# Refining a minibinder against a TIM barrel protein

The target is a xylose isomerase-like TIM barrel domain-containing protein from Dikarya.

Target sequence: MDAETPFPQQMGSSHKAAASCGFSGIELVHVDLLHHATSNGLSPLESARQIKNLCTSQNLEILSLNPLKNFEGNLSTPLEERLHVASGWIDLAVAAGAKFVQVPSQFLQHSTDDDGVIIPELQALADLAAQSRVSIAYEPVAFAAFHAQWQDGLRVVKSVGRPSFKLCLDSFHIHSRLWGDPYAHTGQLPNGET

Starting binder: MKEKPYKDIRLMFIYSVTDEDDNLEVEVFVKENFPPKNPKNREKYEEIAEEFEEEVDKIGYDNLTEEEFAKFLSELGKLYLEFRRKVREVQS

Co-folded model of the target and the binder:
């Protein structure tokens, strides 16, 4: 239990004193942040600050907070409520020192892919994040209802047209669709632990 | 003394549109869920990771058109599969 950090490392790095390349950083998973907060009797914001300090002491950067699920085109929840939730996530990202909030592409069945709906919604999200110098990293996921491929994600990012709205490609999702790995046809982790 | 089963090493790429016409600004990040815990294997992993990062830089990914981006992803896929193969050899 023990010596491991409460958060798995998300990026490989050399951990050299002069870690100057842009290749190192971890992904902070929101449920892990909440578990840390609960376990230590902290508010989520206090937890984010402590996690930032822990990572800094280990010479690790927190790249992103993930995942703000089911944002665009969600027909079950009004946009204003979704933006209110998102503002809390943006505050957590700031407290953790993360530059991104990751948004997986929509995977709810009760949703729409109508550009007349999703593009204005994503623009509003991006503008909200930009107020705090946070960017939205939109991630096409293999199990998405509509936008599962990197080309779908790129089209959406271009249509949103905001500096604070960026495309995120995770090798797990690209791997199964673009690179043809014979061991990952289902898009699952190699040992079946999702 | 068996560690957890091997977990896939993930890459994460953040891309932004910096030019309203066609060009993409690309930032590349290497994301790893479960690095080797054994110090010798971790050292070897770090060498493999540095080599991979150098090979990615040699492809070049600054200010790409969409066509160049698709080509970049193809070349990256080859490097990633080789990287993943090498990492598997030191994860056990």
């Amino acid at each position: 239990m023990d010596a491991e950090t409460p958060f798995p490392q998300q990026m490989g790095s050399s951990h050299k004193a002069a870690a100057s390349c842009g290749f190192s950083g971890i992904e902070l998973v929101h449920v892990d942040l909440l578990h840390h907060a609960t376990s230590n009797g902290l508010s989520p914001l206090e937890s984010a600050r402590q996690i930032k300090n822990l990572c800094t002491s280990q010479n690790l950067e927190i790249l992103s907070l993930n995942p703000l699920k089911n944002f665009e085109g969600n027909l079950s929840t009004p946009l204003e409520e979704r933006l209110h939730v998102a503002s809390g996530w943006i505050d957590l990202a700031v407290a953790a020192g993360a530059k991104f909030v990751q948004v997986p592409s929509q995977f709810l069945q009760h949703s729409t892919d109508d550009d007349g709906v999703i593009i204005p919604e994503l623009q509003a999200l991006a503008d909200l994040a930009a107020q705090s110098r946070v960017s939205i990293a939109y991630e096409p996921v293999a199990f998405a209802a509509f936008h599962a491929q990197w080309q779908d994600g790129l089209r959406v990012v271009k249509s949103v047209g905001r500096p604070s709205f960026k495309l995120c490609l995770d090798s797990f999702h690209i791997h199964s669709r673009l690179w043809g790995d014979p061991y990952a046809h289902t898009g699952q982790l190699p040992n079946g632990e999702t | 003394m068996k560690e957890k089963p091997y977990k896939d090493i993930r890459l994460m790429f953040i891309y932004s549109v910096t030019d309203e016409d066609d060009n993409l600004e690309v930032e590349v990040f290497v994301k790893e869920n479960f690095p080797p815990k054994n110090p010798k294997n971790r050292e070897k992993y770090e060498e493999i990771a540095e080599e991979f990062e150098e090979e990615v830089d040699k492809i070049g990914y600054d200010n790409l058109t969409e066509e160049e981006f698709a080509k970049f992803l193809s070349e990256l896929g080859k490097l990633y599969l080789e990287f993943r193969r090498k990492v598997r050899e030191v994860q056990s």

All structures and binding effects here come from computation rather than experiment.

## Round 1: V30T, F34H, E53A

The starting binder is the first template. Its V30 and E53 rest against target F23, with V30 also forming a backbone hydrogen bond there, while F34 has no stable partner.

Predicted binding is essentially unchanged. The binder shifts, and T30 and A53 only graze the target, suggesting that the original contacts are dispensable.

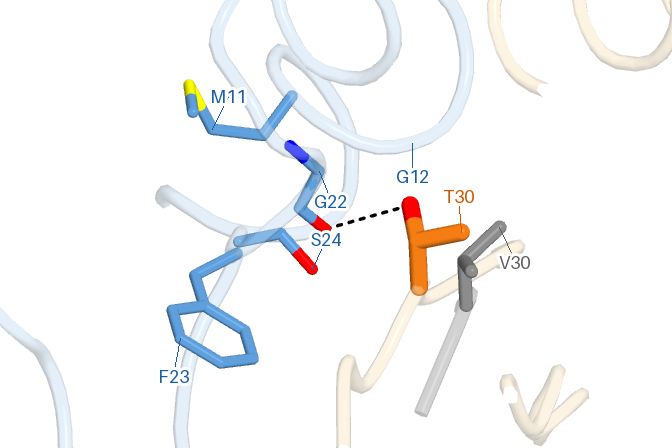
V30T near target G22, F23 and S24, with the old side chain gray, the new one orange and target residues blue. Dashes in these pictures mark polar contacts in a single prediction; the description keeps to bonds found in a majority of the models.

## Round 2: R10H, Y45L, F69M, L81H

Binder R10 forms a salt bridge with target D170, and F69 lies against target W150 and L169. Binder Y45 and L81 make little or no contact.

The substitutions are expected neither to help nor to hurt. H10 loses the bridge, M69 retains target W150, and H81 reaches target Y183, so losses and gains may balance.

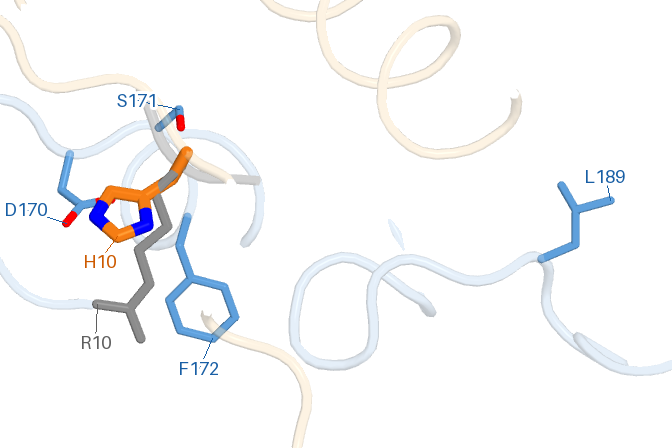
R10H beside target D170, S171 and F172.

## Round 3: Y15E, K31R, F34Y, E46K

Binder Y15 pairs backbone to backbone with target L167, and K31 bridges to target E27 and D170. Binder F34 and E46 are largely unengaged.

Predicted binding holds steady. E15 preserves the pairing and R31, still positive, preserves the salt bridges, which probably explains the tolerance.

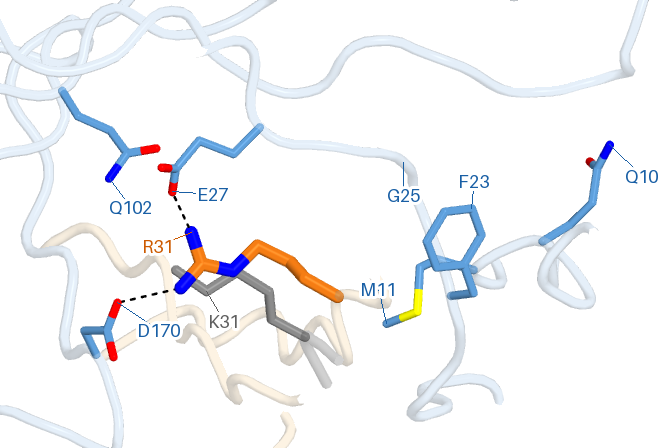
K31R near target E27, Q102 and D170.

## Round 4: Y15K, N33S, L73Q, L81A

Binder Y15 contacts target L167, while L73, on the second helix, nestles among target W150, L169 and L178. Binder N33 and L81 only skim the surface.

Predicted binding is reduced. No reliable bound arrangement emerges, so the cause is uncertain, though polar glutamine plausibly suits the hydrophobic patch less well than leucine.

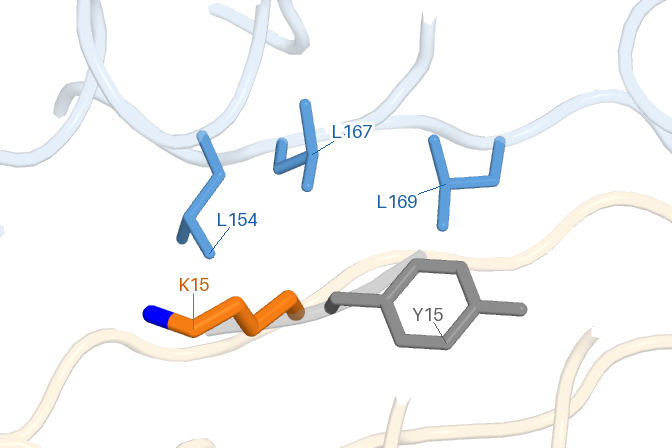
Y15K with target L154, L167 and L169.

## Round 5: R10Y, E32L, Y45W, Y80F

Binder R10 bridges to target D170, E32 touches target M11, and Y80 meets target S171, H175 and W179. Binder Y45 lacks a partner.

There is no appreciable change in predicted binding. F80 keeps most of the aromatic packing, and binder K4 takes over the salt bridge, perhaps compensating for R10.

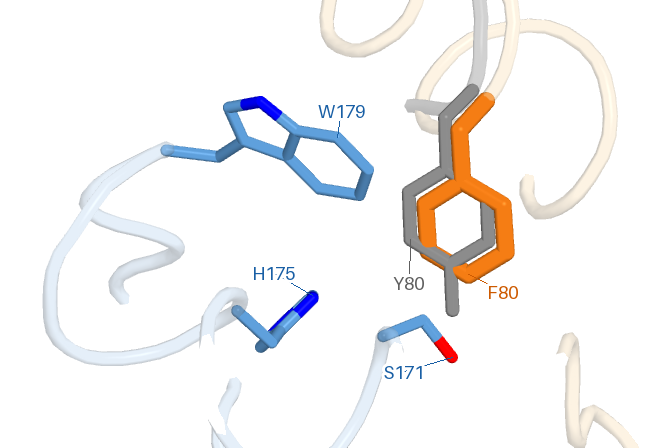
Y80F among target S171, H175 and W179.

## Round 6: R10S, F13I, N33K

On the binder's first strand, R10 contacts target D170 and F172, and F13 pairs with target L169. Binder N33 brushes target P8 and Q9.

Predicted binding improves, making this the template. I13 maintains the pairing, while S10 and K33 make little contact. As the binder shifts, its M12 and F29 reach target F100 and its E32 pairs with target G25. The benefit may come from this repositioning, though no single substitution can be credited.

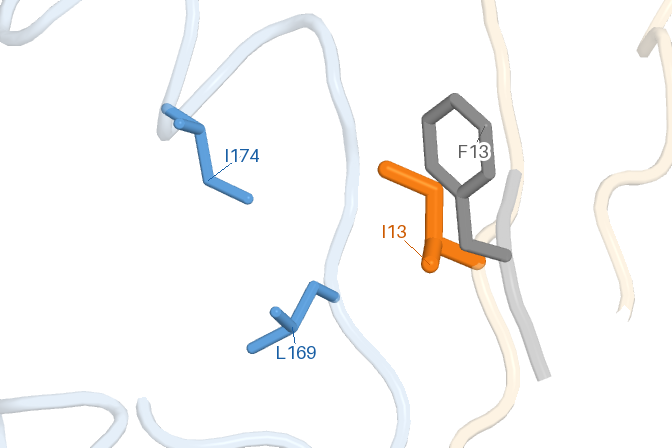
F13I beside target L169 and I174.

## Round 7: Y15A, V17P, F29N

In the new template, Y15 touches target L154 and L167, V17 touches target K158, and F29 covers target G22, L63 and F100.

Together these substitutions are expected to help greatly, and they carry forward. A15 retains the backbone pairing, P17 adds target V157, and N29 keeps target L63. Binder L24 now meets target L154. Removing bulky rings may let the strands settle better, and proline may stiffen the first strand's end.

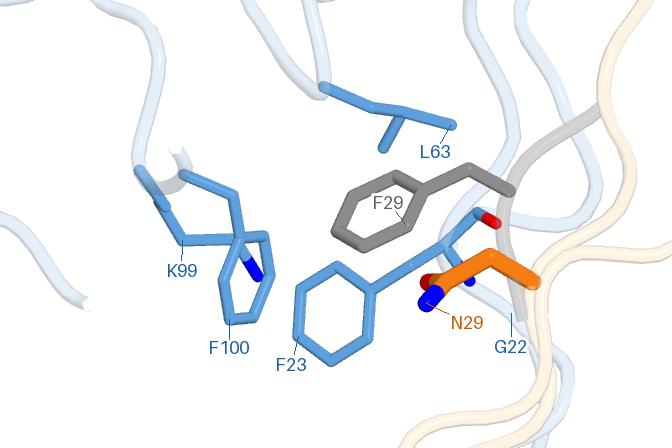
F29N near target G22, L63 and F100.

## Round 8: S10N, I13T, L24G, A70Q

Binder S10 lies against target F172, I13 against target L169 and W179, L24 against target L154, and A70 against target W150.

Predicted binding falls sharply. T13 keeps only its backbone pairing, G24 leaves target L154, and binder E66 loses its bridge to target K158. New hydrogen bonds, including those from N10, apparently cannot make up for these losses, which are largely of hydrophobic packing.

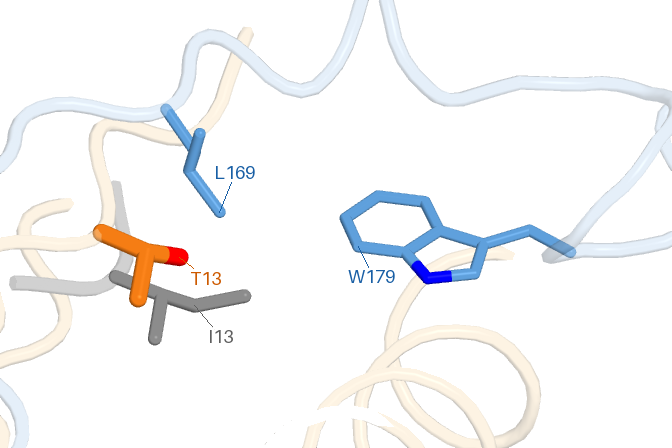
I13T beside target L169 and W179.

## Round 9: V28E, P36K, D57Q, L76I

Binder V28 sits against target C21 and L76 against target W179, while P36 and D57 are peripheral.

This set is expected to hurt badly. Although Q57 finds target F23, E28 disengages, and binder I76 and Y80 both lose target W179. A charge at a packing position and a differently branched helix residue may together unseat the binder.

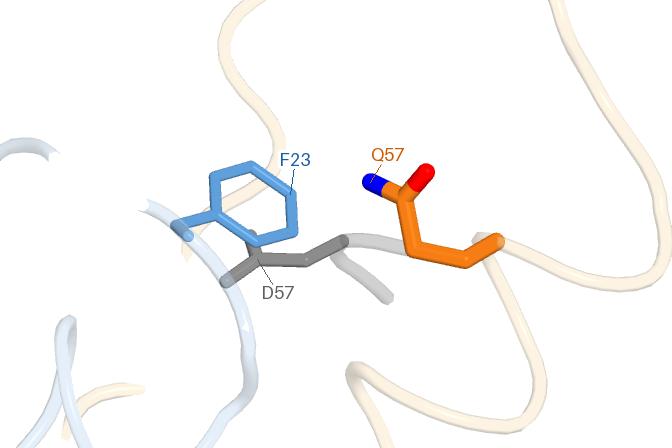
D57Q near target F23, with the old binder superimposed on the new pose.

## Round 10: S10R, A15W, N29V, Y80H

Binder S10 touches target F172, A15 pairs with target L167, N29 contacts target L63, and Y80 meets target S171 and W179.

Predicted binding is greatly reduced. R10 regains its salt bridge and H80 hydrogen-bonds to target H175, but W15 loses the backbone pairing and its neighbors shed contacts. Tryptophan may be too large for the strand's current seating, although tyrosine fits the starting arrangement.

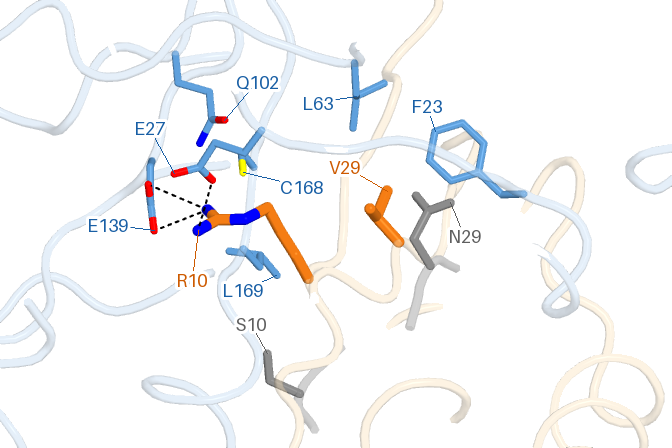
S10R and N29V with target E27, L63 and C168, the old binder overlaid on the new pose.

## Round 11: M12L, K31V, E46R, A49I

Binder M12 contacts target L63, F100, Q102 and C168, and K31 bridges to target E27 and D170. On the binder's first helix, E46 and A49 have no lasting partners.

The result is improved predicted binding and a new template. L12 retains target Q102 and C168, V31 meets target G25, and R46 and I49 engage the target's C21–F23 loop. This broader packing plausibly outweighs the lost salt bridges.

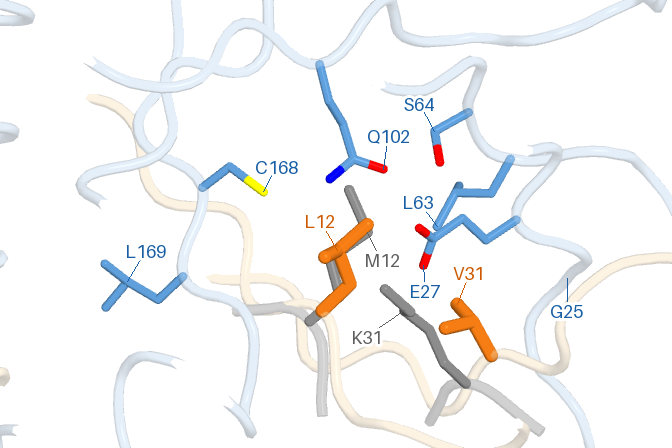
M12L and K31V near target G25, E27, Q102 and C168.

## Round 12: E27D, E32L, L73R, L76R

Binder E27 bridges to target K99, and E32 pairs with the target's G25–E27 strand. Binder L73 contacts target W150, L169 and L178, and L76 covers target W179.

Predicted binding declines. L32 preserves the pairing, but the shorter D27 loses its bridge, the arginines retain only target W150, and binder L11 releases target S171. Placing charges on a hydrophobic surface is a likely contributor, consistent with round 4.

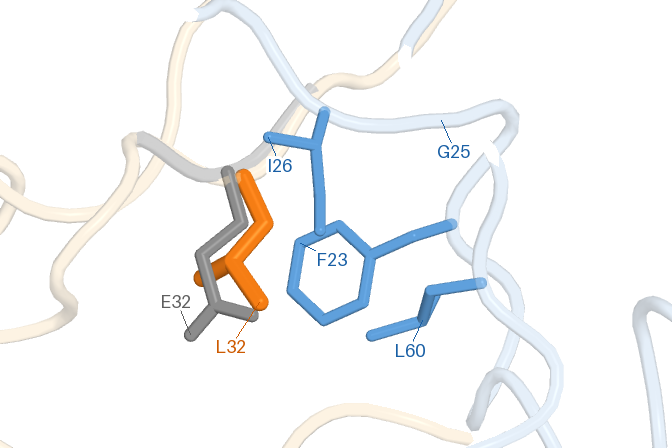
E32L beside target F23, G25 and I26.

## Round 13: L11K, I14V, Y45I, E50N

Binder L11 pairs with target S171, I14 contacts target F100, K166 and C168, and Y45 leans on target F23. Binder E50 is unengaged.

A large loss of predicted binding follows. K11 forfeits the pairing, the smaller V14 misses target C168, and I45 leaves the target. Loosening both the first strand and the first helix may explain the drop.

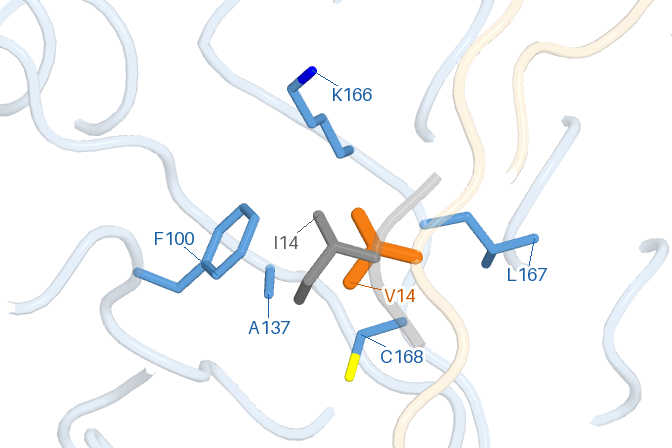
I14V among target F100, K166 and C168.

## Round 14: R42Q, E43A, S74F

Binder R42 touches target C21 and hydrogen-bonds to target Q58, while E43 and S74 make only glancing contact.

Predicted binding stays about level, and the template stands. The new residues hardly engage, and binder L76 loses target W179, but binder I13 and F34 gain packing that may compensate.

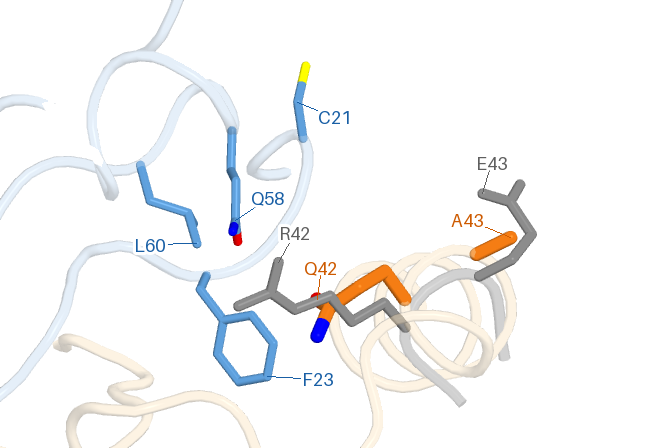
R42Q and E43A near target C21, F23 and Q58.

## Round 15: F69E, A70M, G77W

Binder F69 rests on target W150 and L169, A70 also touches target W150, and G77 grazes target W179.

These substitutions are expected to hurt substantially. E69 trades its packing for a salt bridge with target K158, M70 keeps target W150, and W77 finds little contact. Since methionine at position 69 is tolerated in round 2, lost hydrophobicity is a plausible cause, as is the bulk of W77.

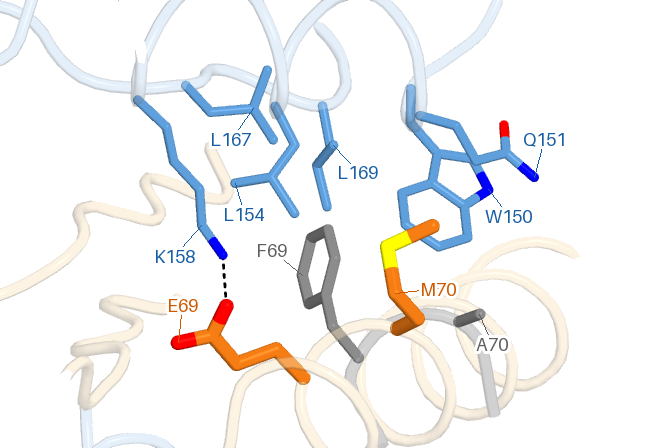
A70M and F69E near target W150, K158 and L169.

## What the target wants

The best design comes from round 11 and also carries the substitutions of rounds 6 and 7. Its predicted binding is far better than the starting binder's, with a confidently modelled interface.

Final binder: MKEKPYKDISLLIIASPTDEDDNLEVEVNVVEKFPPKNPKNREKYREIIEEFEEEVDKIGYDNLTEEEFAKFLSELGKLYLEFRRKVREVQS

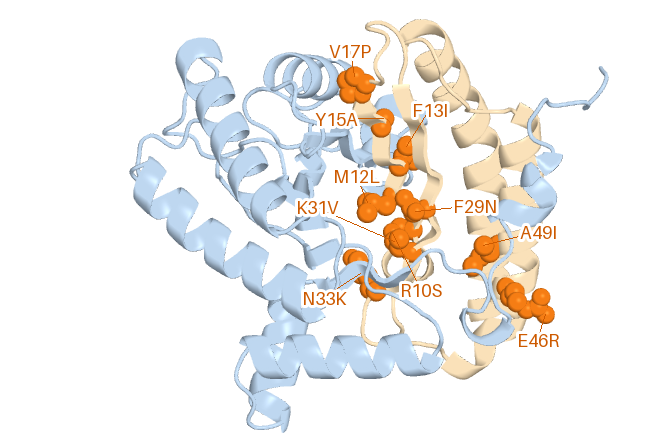
The final complex, with the target pale blue, the binder pale orange and side chains that differ from the start as orange spheres.

The predictions favor a binder strand whose positions 11, 13 and 15 pair with target S171, L169 and L167. Aliphatic side chains suit binder positions 11–14, followed by a small residue at 15 and proline at 17. Binder positions 30, 32 and 34 add backbone bonds along target S24–E27, with compact side chains at 29 and 31. Binder Y45, R46 and I49 supply larger side chains to cover the target's C21–F23 loop.

On the binder's second helix, the predictions favor hydrophobic residues at 69, 73 and 76 and an aromatic ring at 80, facing the patch around target W150, L169 and W179.

Because the substitutions come in groups, each preference is an inference. Taken together, the predictions disfavor polar or charged replacements at hydrophobic contacts, tryptophan at binder positions 15 or 77, and new salt bridges or hydrogen bonds gained at the expense of strand pairing and packing.